The starting design is a nanobody, a single antibody domain that reaches its target mostly through three variable loops, CDR1, CDR2 and CDR3. Its target is the activation region of vitamin B12-dependent methionine synthase from Desulfatibacillum, the part of the enzyme that helps restore its cofactor to a working state. Nothing here was measured: the structures are computed, and each change in binding reflects how favorably a structure prediction model judged that variant's interface. Residues are numbered sequentially along each chain.

The target sequence: MPLFQPPLPKPEVILDEYFHQLGYPKIEEVPSQIKAIAVPTLEKVISLAQPLAMYEVTDIQEVGEAAIICQGMEISSRLWAELIGKTPEPRKIAVFAVTLGKKLEEESARLQEKAMAMGFFMHAAGAVVAEKAVDAVQYVIGRDSAFEGLVMSRRFSPGYCDWPTEGQKDLFAFLKPEKIGITASEGWAMTPSKSVTGAIAFAPELPSLSPCRSCPSKDCDHRRK

The starting nanobody: QVQLQESGGGLVQAGGSLRLSCAVSGSEQIPHDNDWYRQAPGKQRELVASLDLYWYPTYADSVKGRFTITRDNAKNTVYLQMNSLKPEDTAVYYCHAIGTNKKKPGVSKMYWGQGTQVTVSS

The two are predicted to dock like this:
């Protein structure tokens, strides 16, 4: 089970995404006093991040009506099972976890006690940087797996689409992300909070649209992804 | 439609140098990452050098200090400069990339070149 440090982009590369996360769709519309605080905060978050990741590839044993049965775990999602069930062999699942580490978590909590606005900027920066770390994890999985003739899906996670949050239990039992310092509460809230778990499917072909566009849940925050 | 084409392989004496090129063609390609692999006869394919999605280079221990990976964005070409070549570097070298088709943005494809032979004689 490989452990690695995913690369992170330089701050200037992600400014647009960061300001979009802060509620500014165009960076040229951001007040200068906001930029004066927000940009150094992004730089600080990147400097505090201690990214660490792990993944494991598992074979699909069966694709049922409501779940993908893998060696050592199950993905309880009807929408993903339906999508994968229509693809030809060979098919595989990579399961991953990534964290930005506890140093960022601790410093964010300390600064939020001094100023709530700083907490807001740090939380947004952490969210964008975590997403970029996951992008890098997906790249490393694709590179290291080096599957000839296969494509990678978008990533998917417990608590999104129709894969319930309780799916974290199977993921934690299989992957054991405690090895990189990720723990979870009984409600599956992860510590450090800037941590992501999920899966990536590999198959000879995959549709480009997310199966979650047809998700019936109104509470699916990533329904359109 | 997207193709990777390696060039620059050949026969060289130990201690010599070669420069491999990997040109990416195809109008549907969104920017991608590039890696070099090699496979010696009877051995598994191994990663030699990587230029990740944020353009940081990494190298296998066996080639550190001798090989350099670079990219020319204008030509959409990745290079592997190989110096101080050893007989153990004899292999077929493959270019590998990960990219997203503009028309299928939710799916990433892994591309392989056909390979170029590098032979280092003693």
């Amino acid at each position: 089970m490989p452990l690695f440090q995913p690369p992170l982009p330089k701050p200037e590369v992600i400014l647009d995404e960061y300001f979009h996360q802060l509620g500014y769709p165009k960076i040229e519309e951001v007040p200068s006093q906001i930029k004066a605080i927000a940009v150094p905060t992004l730089e600080k978050v990147i400097s505090l991040a201690q990214p660490l990741a792990m993944y494991e590839v598992t074979d699909i044993q069966e694709v049922g009506e409501a779940a993908i049965i893998c060696q050592g775990m199950e993905i309880s999602s009807r929408l993903w099972a339906e999508l994968i069930g229509k693809t030809p062999e060979p098919r595989k699942i990579a399961v991953f976890a990534v964290t930005l580490g506890k140093k960022l978590e601790e410093e964010s909590a300390r600064l939020q006690e001094k100023a709530m606005a700083m907490g807001f900027f740090m939380h947004a920066a952490g969210a964008v940087v975590a997403e970029k770390a996951v992008d890098a994890v997906q790249y490393v999985i694709g590179r290291d797996s080096a599957f000839e003739g296969l494509v990678m899906s978008r990533r998917f996670s417990p608590g999104y689409c129709d894969w319930p949050t309780e799916g974290q239990k199977d993921l934690f039992a299989f992957l054991k992300p405690e090895k990189i310092g990720i723990t979870a509460s009984e409600g599956w809230a992860m510590t450090p909070s800037k941590s992501v778990t999920g899966a990536i499917a590999f198959a000879p072909e995959l549709p480009s649209l997310s199966p979650c566009r047809s998700c019936p849940s109104k509470d699916c925050d990533h329904r359109r992804k | 439609q997207v193709q990777l084409q390696e060039s620059g392989g050949g026969l060289v004496q130990a201690g010599g140098s070669l420069r491999l090129s990997c040109a990416v063609s195809g109008s549907e390609q969104i920017p991608h990452d590039n890696d070099w692999y090699r496979q010696a006869p009877g051995k598994q394919r191994e990663l030699v050098a990587s230029l990740d999605l944020y353009w940081y280079p990494t190298y296998a221990d066996s080639v550190k200090g001798r090989f350099t990976i670079t990219r020319d964005n204008a030509k959409n070409t990745v290079y592997l400069q190989m110096n101080s070549l050893k007989p153990e570097d004899t292999a077929v070298y493959y270019c590998h990339a990960i990219g997203t088709n503009k028309k299928k943005p939710g799916v990433s494809k892994m591309y392989w070149g056909q390979g170029t032979q590098v032979t280092v004689s003693s």

In the predicted complex, the nanobody sat across a target helix bearing Tyr139 and Arg143, with a target loop on either side. CDR1 placed Asp33 and Asp35 by that helix. In CDR2, Leu53 lay against the target's Asp135, Ala136 and Tyr139, while Tyr54 and Tyr56 reached the loop from Pro7 to Lys10. CDR3 put Ile98 on the helix, and its later residues ran along the target's Val151 to Arg154, with Leu206 and Ser208 nearby. This design was the first reference.

Here the substitution of proline 105 to asparagine, in CDR3, kept predicted binding about steady. Proline 105 had only grazed the target's Ser208, and asparagine made similarly light contact with Arg154, Ser208 and Ser210. A backbone hydrogen bond from the binder's Gly106 to Arg154 was lost, as was the contact of Lys109 with Val151, without a clear cost. The side chain probably contributed little in either form. The reference stayed as it was.

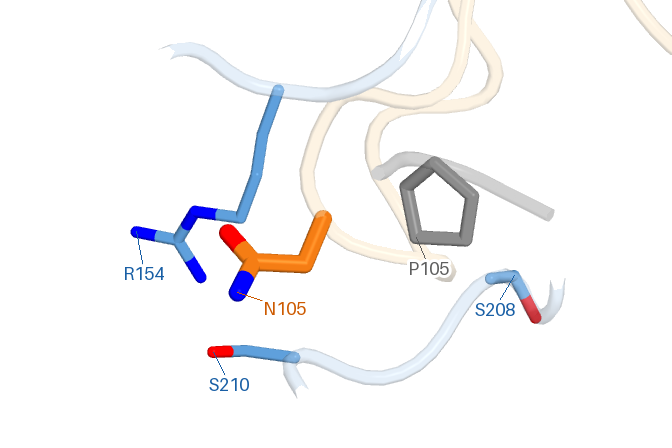
Proline 105 to asparagine, with the old side chain in gray, the new one in orange, and the target's Arg154, Ser208 and Ser210 in blue. Dashes in these pictures mark polar contacts in a single prediction; the text follows the consensus of the predictions, so the two can differ.

Our model suggests that histidine 32 to leucine in CDR1, together with isoleucine 98 to leucine in CDR3, enhanced recognition of the target. Residue 32 had no lasting target contact before or after. Residue 98 kept its place against Tyr139, gave up Gly142 and Arg143, and gained Met152. Meanwhile the binder's Asp33 and Asp35 both formed salt bridges with the target's Arg143. Those opposite charges could account for the gain, though this variant could not separate the two substitutions. Both were carried forward in the new reference.

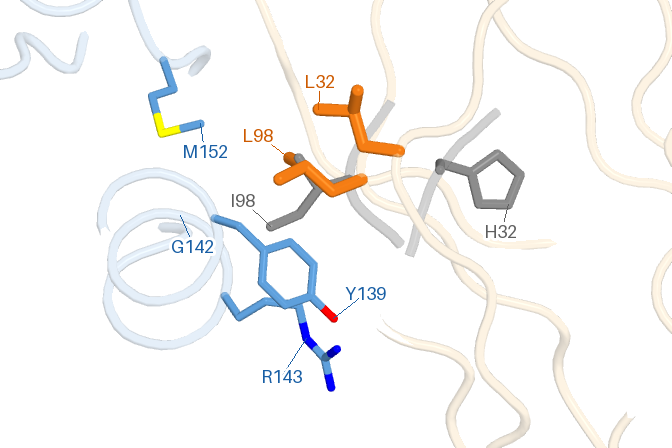
Histidine 32 to leucine and isoleucine 98 to leucine, with the target's Tyr139, Gly142, Arg143 and Met152.

What leucine 53 to isoleucine, in CDR2, did to predicted binding was weaken it. Both side chains lay against the target's Asp135, Ala136 and Tyr139, so the direct contacts do not explain the result. Elsewhere, Asp33 lost its salt bridge with Arg143 and Tyr56 lost its contact with Lys10, while Ser50 gained a hydrogen bond to Arg143. The two residues are equally greasy and differ only in branching, so shape may be what mattered. The reference was retained.

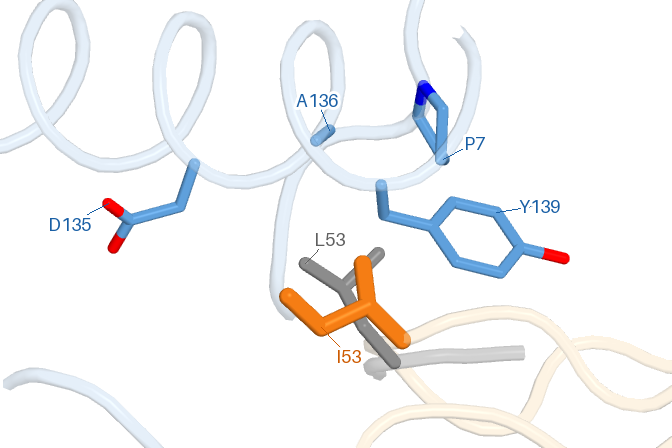
Leucine 53 to isoleucine, with the target's Pro7, Asp135, Ala136 and Tyr139.

Per the model, tyrosine 56 to glutamine in CDR2, paired with glycine 106 to alanine in CDR3, probably impaired recognition of the target, and by a large margin. Tyrosine 56 had rested on Pro7 and Lys10 and hydrogen-bonded to the backbone of Leu8 and Lys10; glutamine made only loose contact with that loop. Alanine 106 touched Arg154 and Ser208 but lost the backbone hydrogen bond to Arg154, and Ser108 no longer lay against Met152. Losing an aromatic ring beside a proline is a plausible cost, but the pair leaves the blame undivided. Neither substitution was kept.

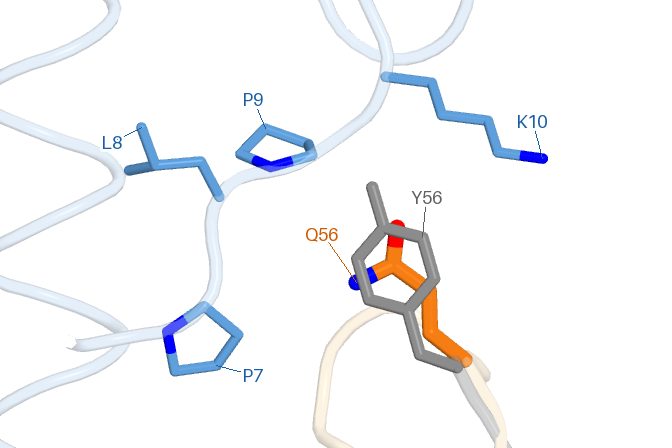
Tyrosine 56 to glutamine, with the target's Pro7, Leu8, Pro9 and Lys10.

Here tyrosine 54 to isoleucine, also in CDR2, lowered predicted binding severely. Tyrosine 54 had covered the target's Pro7, Leu8, Pro9 and Lys132, and its side chain hydrogen-bonded to the backbone of Lys132. With isoleucine, the model could not place the residue reliably. Isoleucine is greasy but has neither an aromatic ring nor a hydroxyl, so it probably could not replace both kinds of contact. The reference kept its tyrosine.

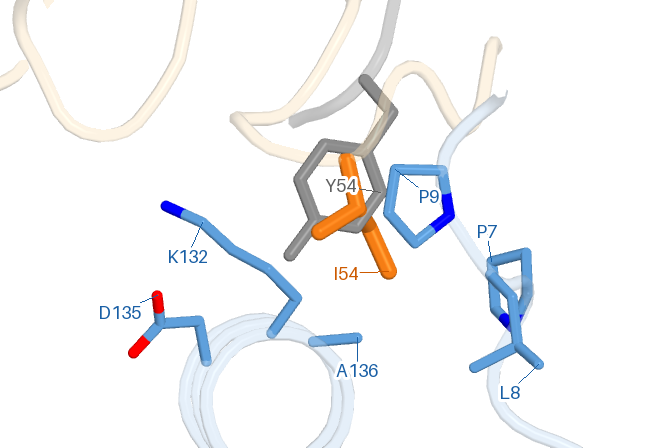
Tyrosine 54 to isoleucine, with the target's Pro7, Leu8, Pro9, Lys132, Asp135 and Ala136.

Our model suggests that methionine 110 to alanine, late in CDR3, hindered recognition of the target. Methionine 110 had lain along the target's Arg143; alanine made no lasting contact, and the salt bridges from Asp33 and Asp35 to that same arginine disappeared. The short alanine side chain probably left Arg143 less well covered. Methionine remained in the reference.

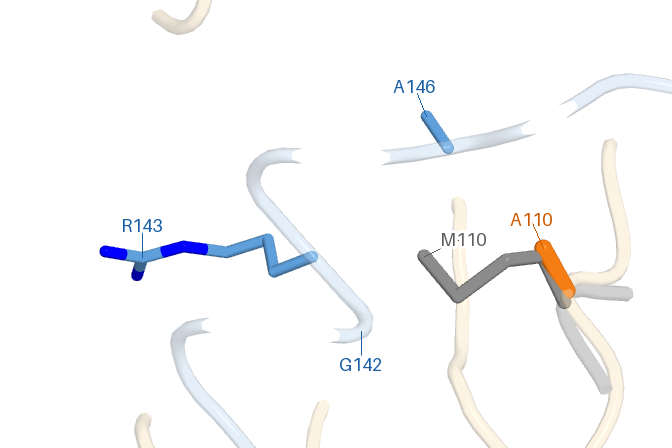
Methionine 110 to alanine, with the target's Gly142, Arg143 and Ala146.

What aspartate 33 to glutamate and aspartate 35 to glutamate, both in CDR1, did to predicted binding was weaken it greatly. In the reference, Asp33 contacted and hydrogen-bonded to the target's Tyr139 and shared a salt bridge to Arg143 with Asp35. Neither glutamate could be placed with confidence. The charge was unchanged, so the extra length of glutamate is the likelier problem, though the variant does not say at which position. Both aspartates stayed.

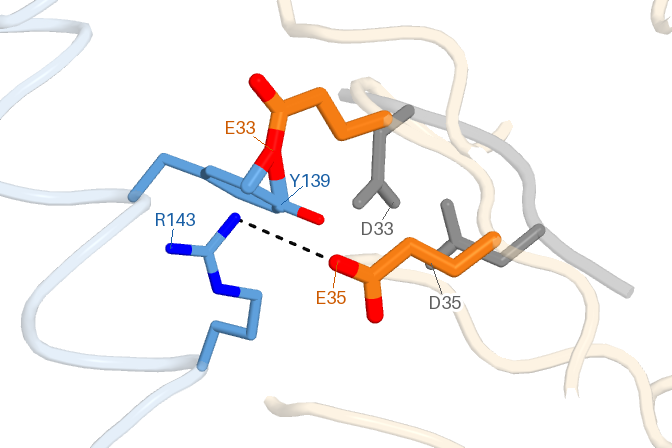
Aspartate 33 to glutamate and aspartate 35 to glutamate, with the target's Tyr139 and Arg143.

Per the model, asparagine 101 to isoleucine together with proline 105 to asparagine, both in CDR3, probably enhanced recognition of the target. Asparagine 101 had no lasting target contact, whereas isoleucine settled against Val151, a match of greasy surfaces. At 105, a backbone hydrogen bond to Arg154 gave way to light contact with Arg154 and Ser208. Leu98 also gained Gly142, while Val107 lost Leu206. Since asparagine 105 alone had been roughly neutral in the starting design, isoleucine 101 is the likelier source of the gain, though that earlier test lacked the later changes. Both substitutions entered the new reference.

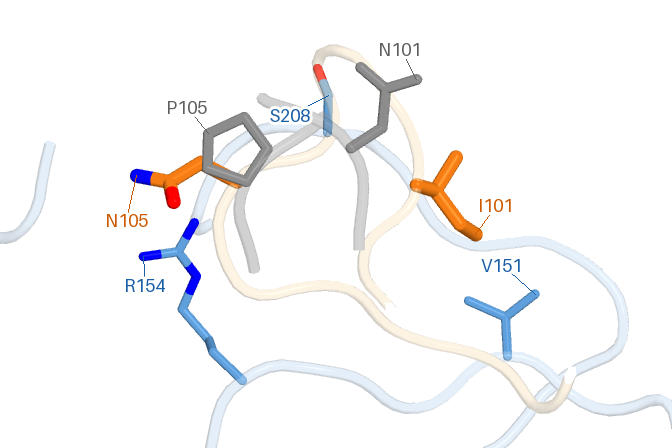
Asparagine 101 to isoleucine and proline 105 to asparagine, with the target's Val151, Arg154 and Ser208.

Here tyrosine 56 to proline, in CDR2, lowered predicted binding by a wide margin. Tyrosine 56 had touched Pro7 and Lys10 and hydrogen-bonded to the backbone of Leu8; proline held only Lys10. The whole pose shifted: Asp33 lost its hydrogen bond to Tyr139 and its salt bridge with Arg143, while Asp35 took up contact with Tyr139 instead. Proline lacks tyrosine's ring and hydroxyl, which probably cost the loop its grip. The reference was unchanged.

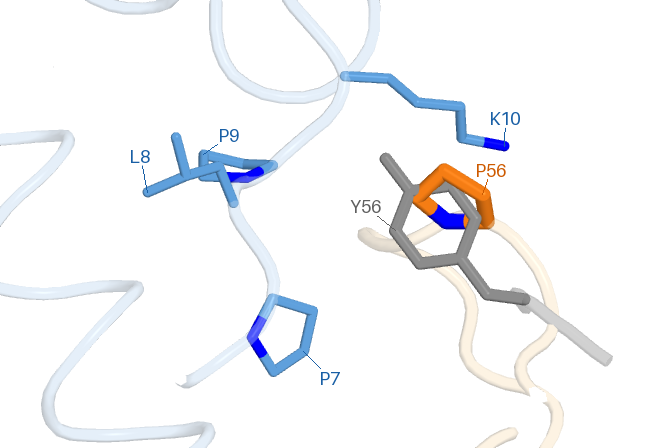
Tyrosine 56 to proline, with the target's Pro7, Leu8, Pro9 and Lys10.

Our model suggests that leucine 53 to alanine with tyrosine 56 to tryptophan, both in CDR2, strongly hindered recognition of the target. The reference had leucine 53 against Asp135, Ala136 and Tyr139, and tyrosine 56 on the Pro7 to Lys10 loop. Neither new residue had a trustworthy position. Alanine is much smaller than leucine, and tryptophan is bulkier than tyrosine and lacks its hydroxyl; either change could have done the harm. Both were dropped.

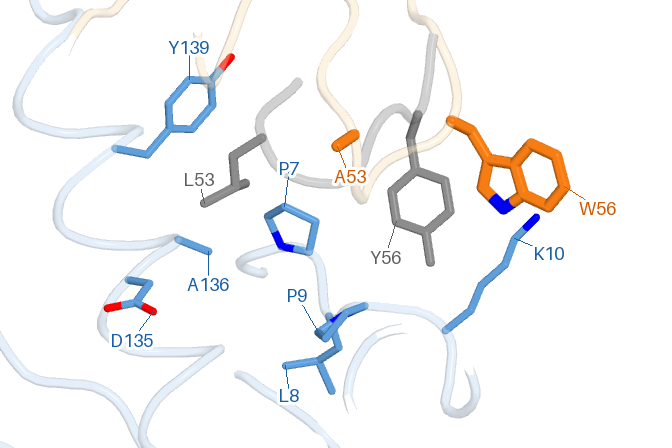
Leucine 53 to alanine and tyrosine 56 to tryptophan, laid onto the earlier design's pose, with the target's Pro7, Leu8, Pro9, Lys10, Asp135, Ala136 and Tyr139.

What aspartate 33 to glutamate in CDR1 and leucine 98 to arginine in CDR3 did to predicted binding was weaken it sharply. Asp33 had engaged Tyr139 and Arg143, and Leu98 had rested on Tyr139 and Gly142; neither replacement could be placed reliably. Arginine 98 would bring a positive charge close to the target's own Arg143, a likely source of repulsion, but glutamate 33 may also have contributed. The reference stood.

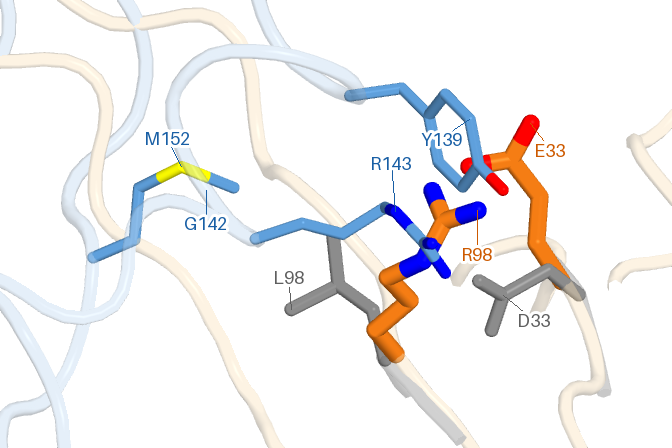
Aspartate 33 to glutamate and leucine 98 to arginine, laid onto the earlier design's pose, with the target's Tyr139, Gly142, Arg143 and Met152.

Per the model, leucine 53 to phenylalanine in CDR2, with valine 107 to isoleucine in CDR3, probably impaired recognition of the target. Phenylalanine left Asp135, Ala136 and Tyr139 for Val13, with a backbone hydrogen bond to Lys10. Isoleucine 107 kept Val151 and added Leu206. The pose shifted, and Asp33 again lost its polar contacts with Tyr139 and Arg143. The larger phenylalanine may not have fitted leucine's site, though the pair was not separated. Neither substitution was carried forward.

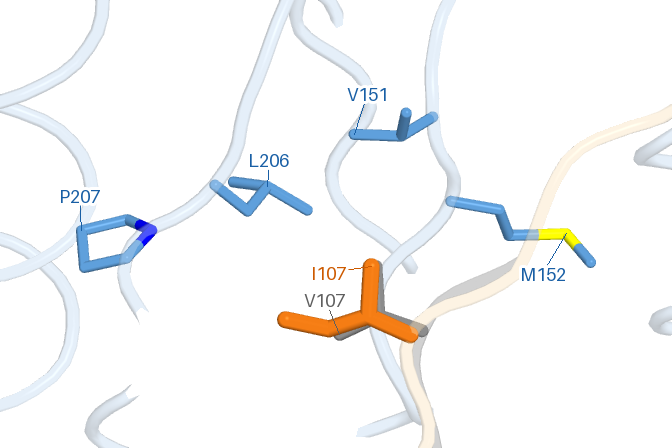
Valine 107 to isoleucine, with the target's Val151, Met152, Leu206 and Pro207.

Here leucine 98 to isoleucine, in CDR3, lowered predicted binding substantially. Isoleucine still touched Tyr139 and Gly142 and even added Arg143. However, Asp33 and Asp35 lost their salt bridges with that arginine, and Ile101 came away from Val151. With size and greasiness matched, the difference in branching probably disturbed the neighboring contacts. This test isolated position 98, and the reference kept leucine.

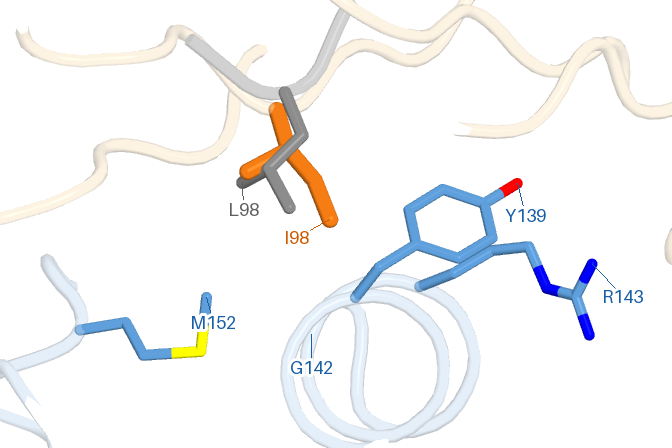
Leucine 98 to isoleucine, with the target's Tyr139, Gly142, Arg143 and Met152.

Our model suggests that valine 107 to tyrosine, in CDR3, enhanced recognition of the target. Valine had touched only Val151. Tyrosine reached Val151, Ser153 and Leu206, and its side chain hydrogen-bonded to the backbone of Pro207. A larger side chain with both a ring and a hydroxyl probably suited this mixed surface better. Tyrosine 107 joined the reference.

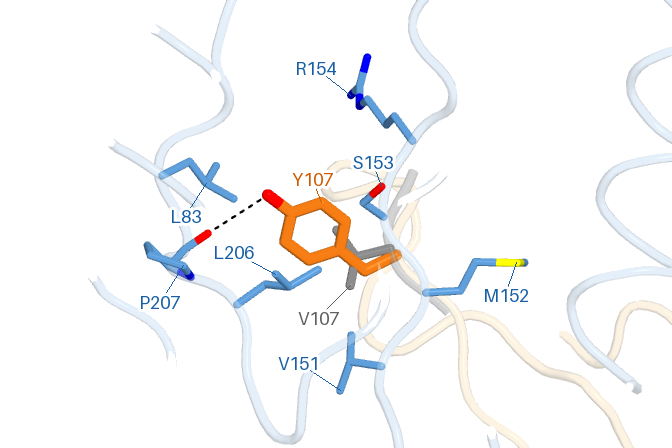
Valine 107 to tyrosine, with the target's Leu83, Val151, Met152, Ser153, Arg154, Leu206 and Pro207.

What serine 108 to aspartate, in CDR3, did to predicted binding was weaken it drastically. Serine 108 had paired backbone to backbone with the target's Met152 and lain against it. Aspartate lost both contacts and only brushed Val151, while Ile101, Asn105 and Tyr107 each lost a contact nearby. A larger, charged side chain was probably a poor match for greasy Met152. Serine stayed in the reference.

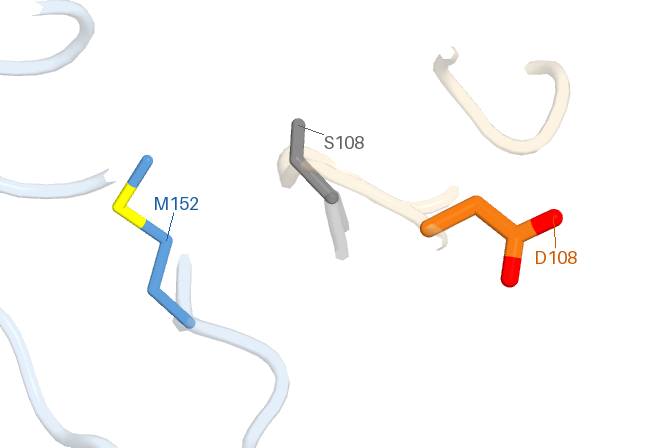
Serine 108 to aspartate, with the target's Met152.

Per the model, asparagine 105 to glutamate, in CDR3, probably left recognition of the target intact, with binding about the same. Both residues made a backbone hydrogen bond to Arg154. Glutamate also touched Ser208, and Lys102 gained a hydrogen bond to the backbone of Leu206, yet these additions brought no clear benefit. The contacts do not explain why. The reference kept asparagine.

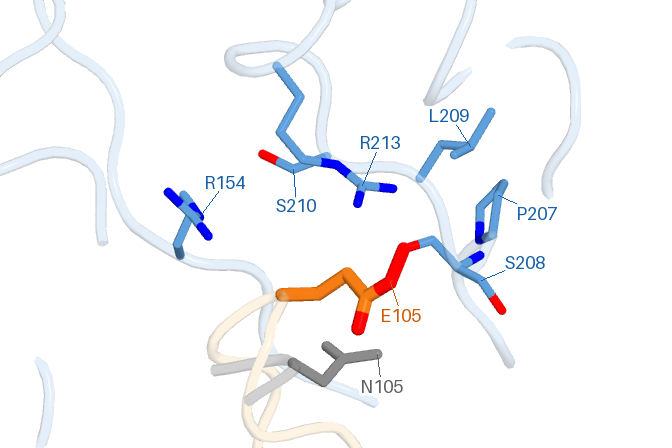
Asparagine 105 to glutamate, with the target's Arg154, Pro207, Ser208, Leu209, Ser210 and Arg213.

The best design overall was therefore the reference carrying leucine 32, leucine 98, isoleucine 101, asparagine 105 and tyrosine 107. Its predicted binding was far better than that of the starting nanobody, and its predicted interface was confident.

The final nanobody: QVQLQESGGGLVQAGGSLRLSCAVSGSEQIPLDNDWYRQAPGKQRELVASLDLYWYPTYADSVKGRFTITRDNAKNTVYLQMNSLKPEDTAVYYCHALGTIKKKNGYSKMYWGQGTQVTVSS

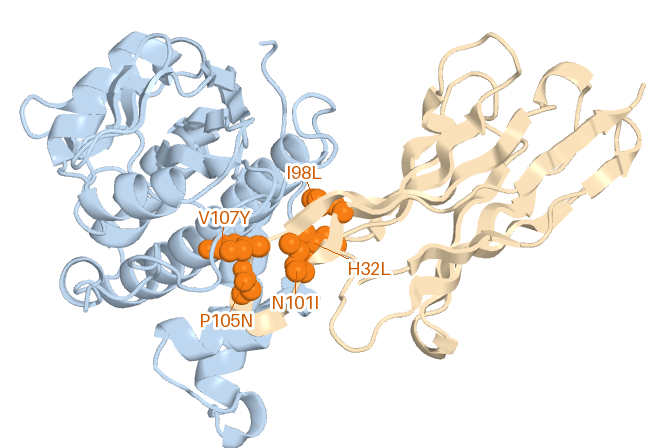
The whole final complex, with the target in pale blue, the binder in pale orange, and the side chains that differ from the start as orange spheres.

For this target, the predictions favor a binder that grips the Tyr139 and Arg143 helix and both neighboring loops at once. Beside Arg143, they favor short acidic side chains at 33 and 35; glutamate appeared only in failed pairs, so the cost at each position is unresolved. Position 98 favors leucine, since isoleucine alone was much worse, and arginine also fared badly alongside glutamate 33. Methionine 110 helps cover Arg143, and alanine is best avoided there.

In CDR2, position 53 favors leucine: isoleucine alone was worse, and alanine and phenylalanine both came in losing pairs. Tyrosines at 54 and 56 suit the proline-rich loop, where a ring and a hydroxyl both seem useful. Isoleucine at 54 and proline at 56 each did great harm alone; glutamine and tryptophan at 56 were tested only in pairs that also did badly.

Along the Val151 to Arg154 loop, the predictions favor a greasy residue at 101, probably isoleucine, and tyrosine at 107, which also reaches Leu206 and Pro207. Position 108 favors small serine, and aspartate should be avoided. Position 105 tolerated proline, asparagine and glutamate about equally, so it is a freer place to vary. The value of leucine 32 remains unsettled, because it was never tested alone.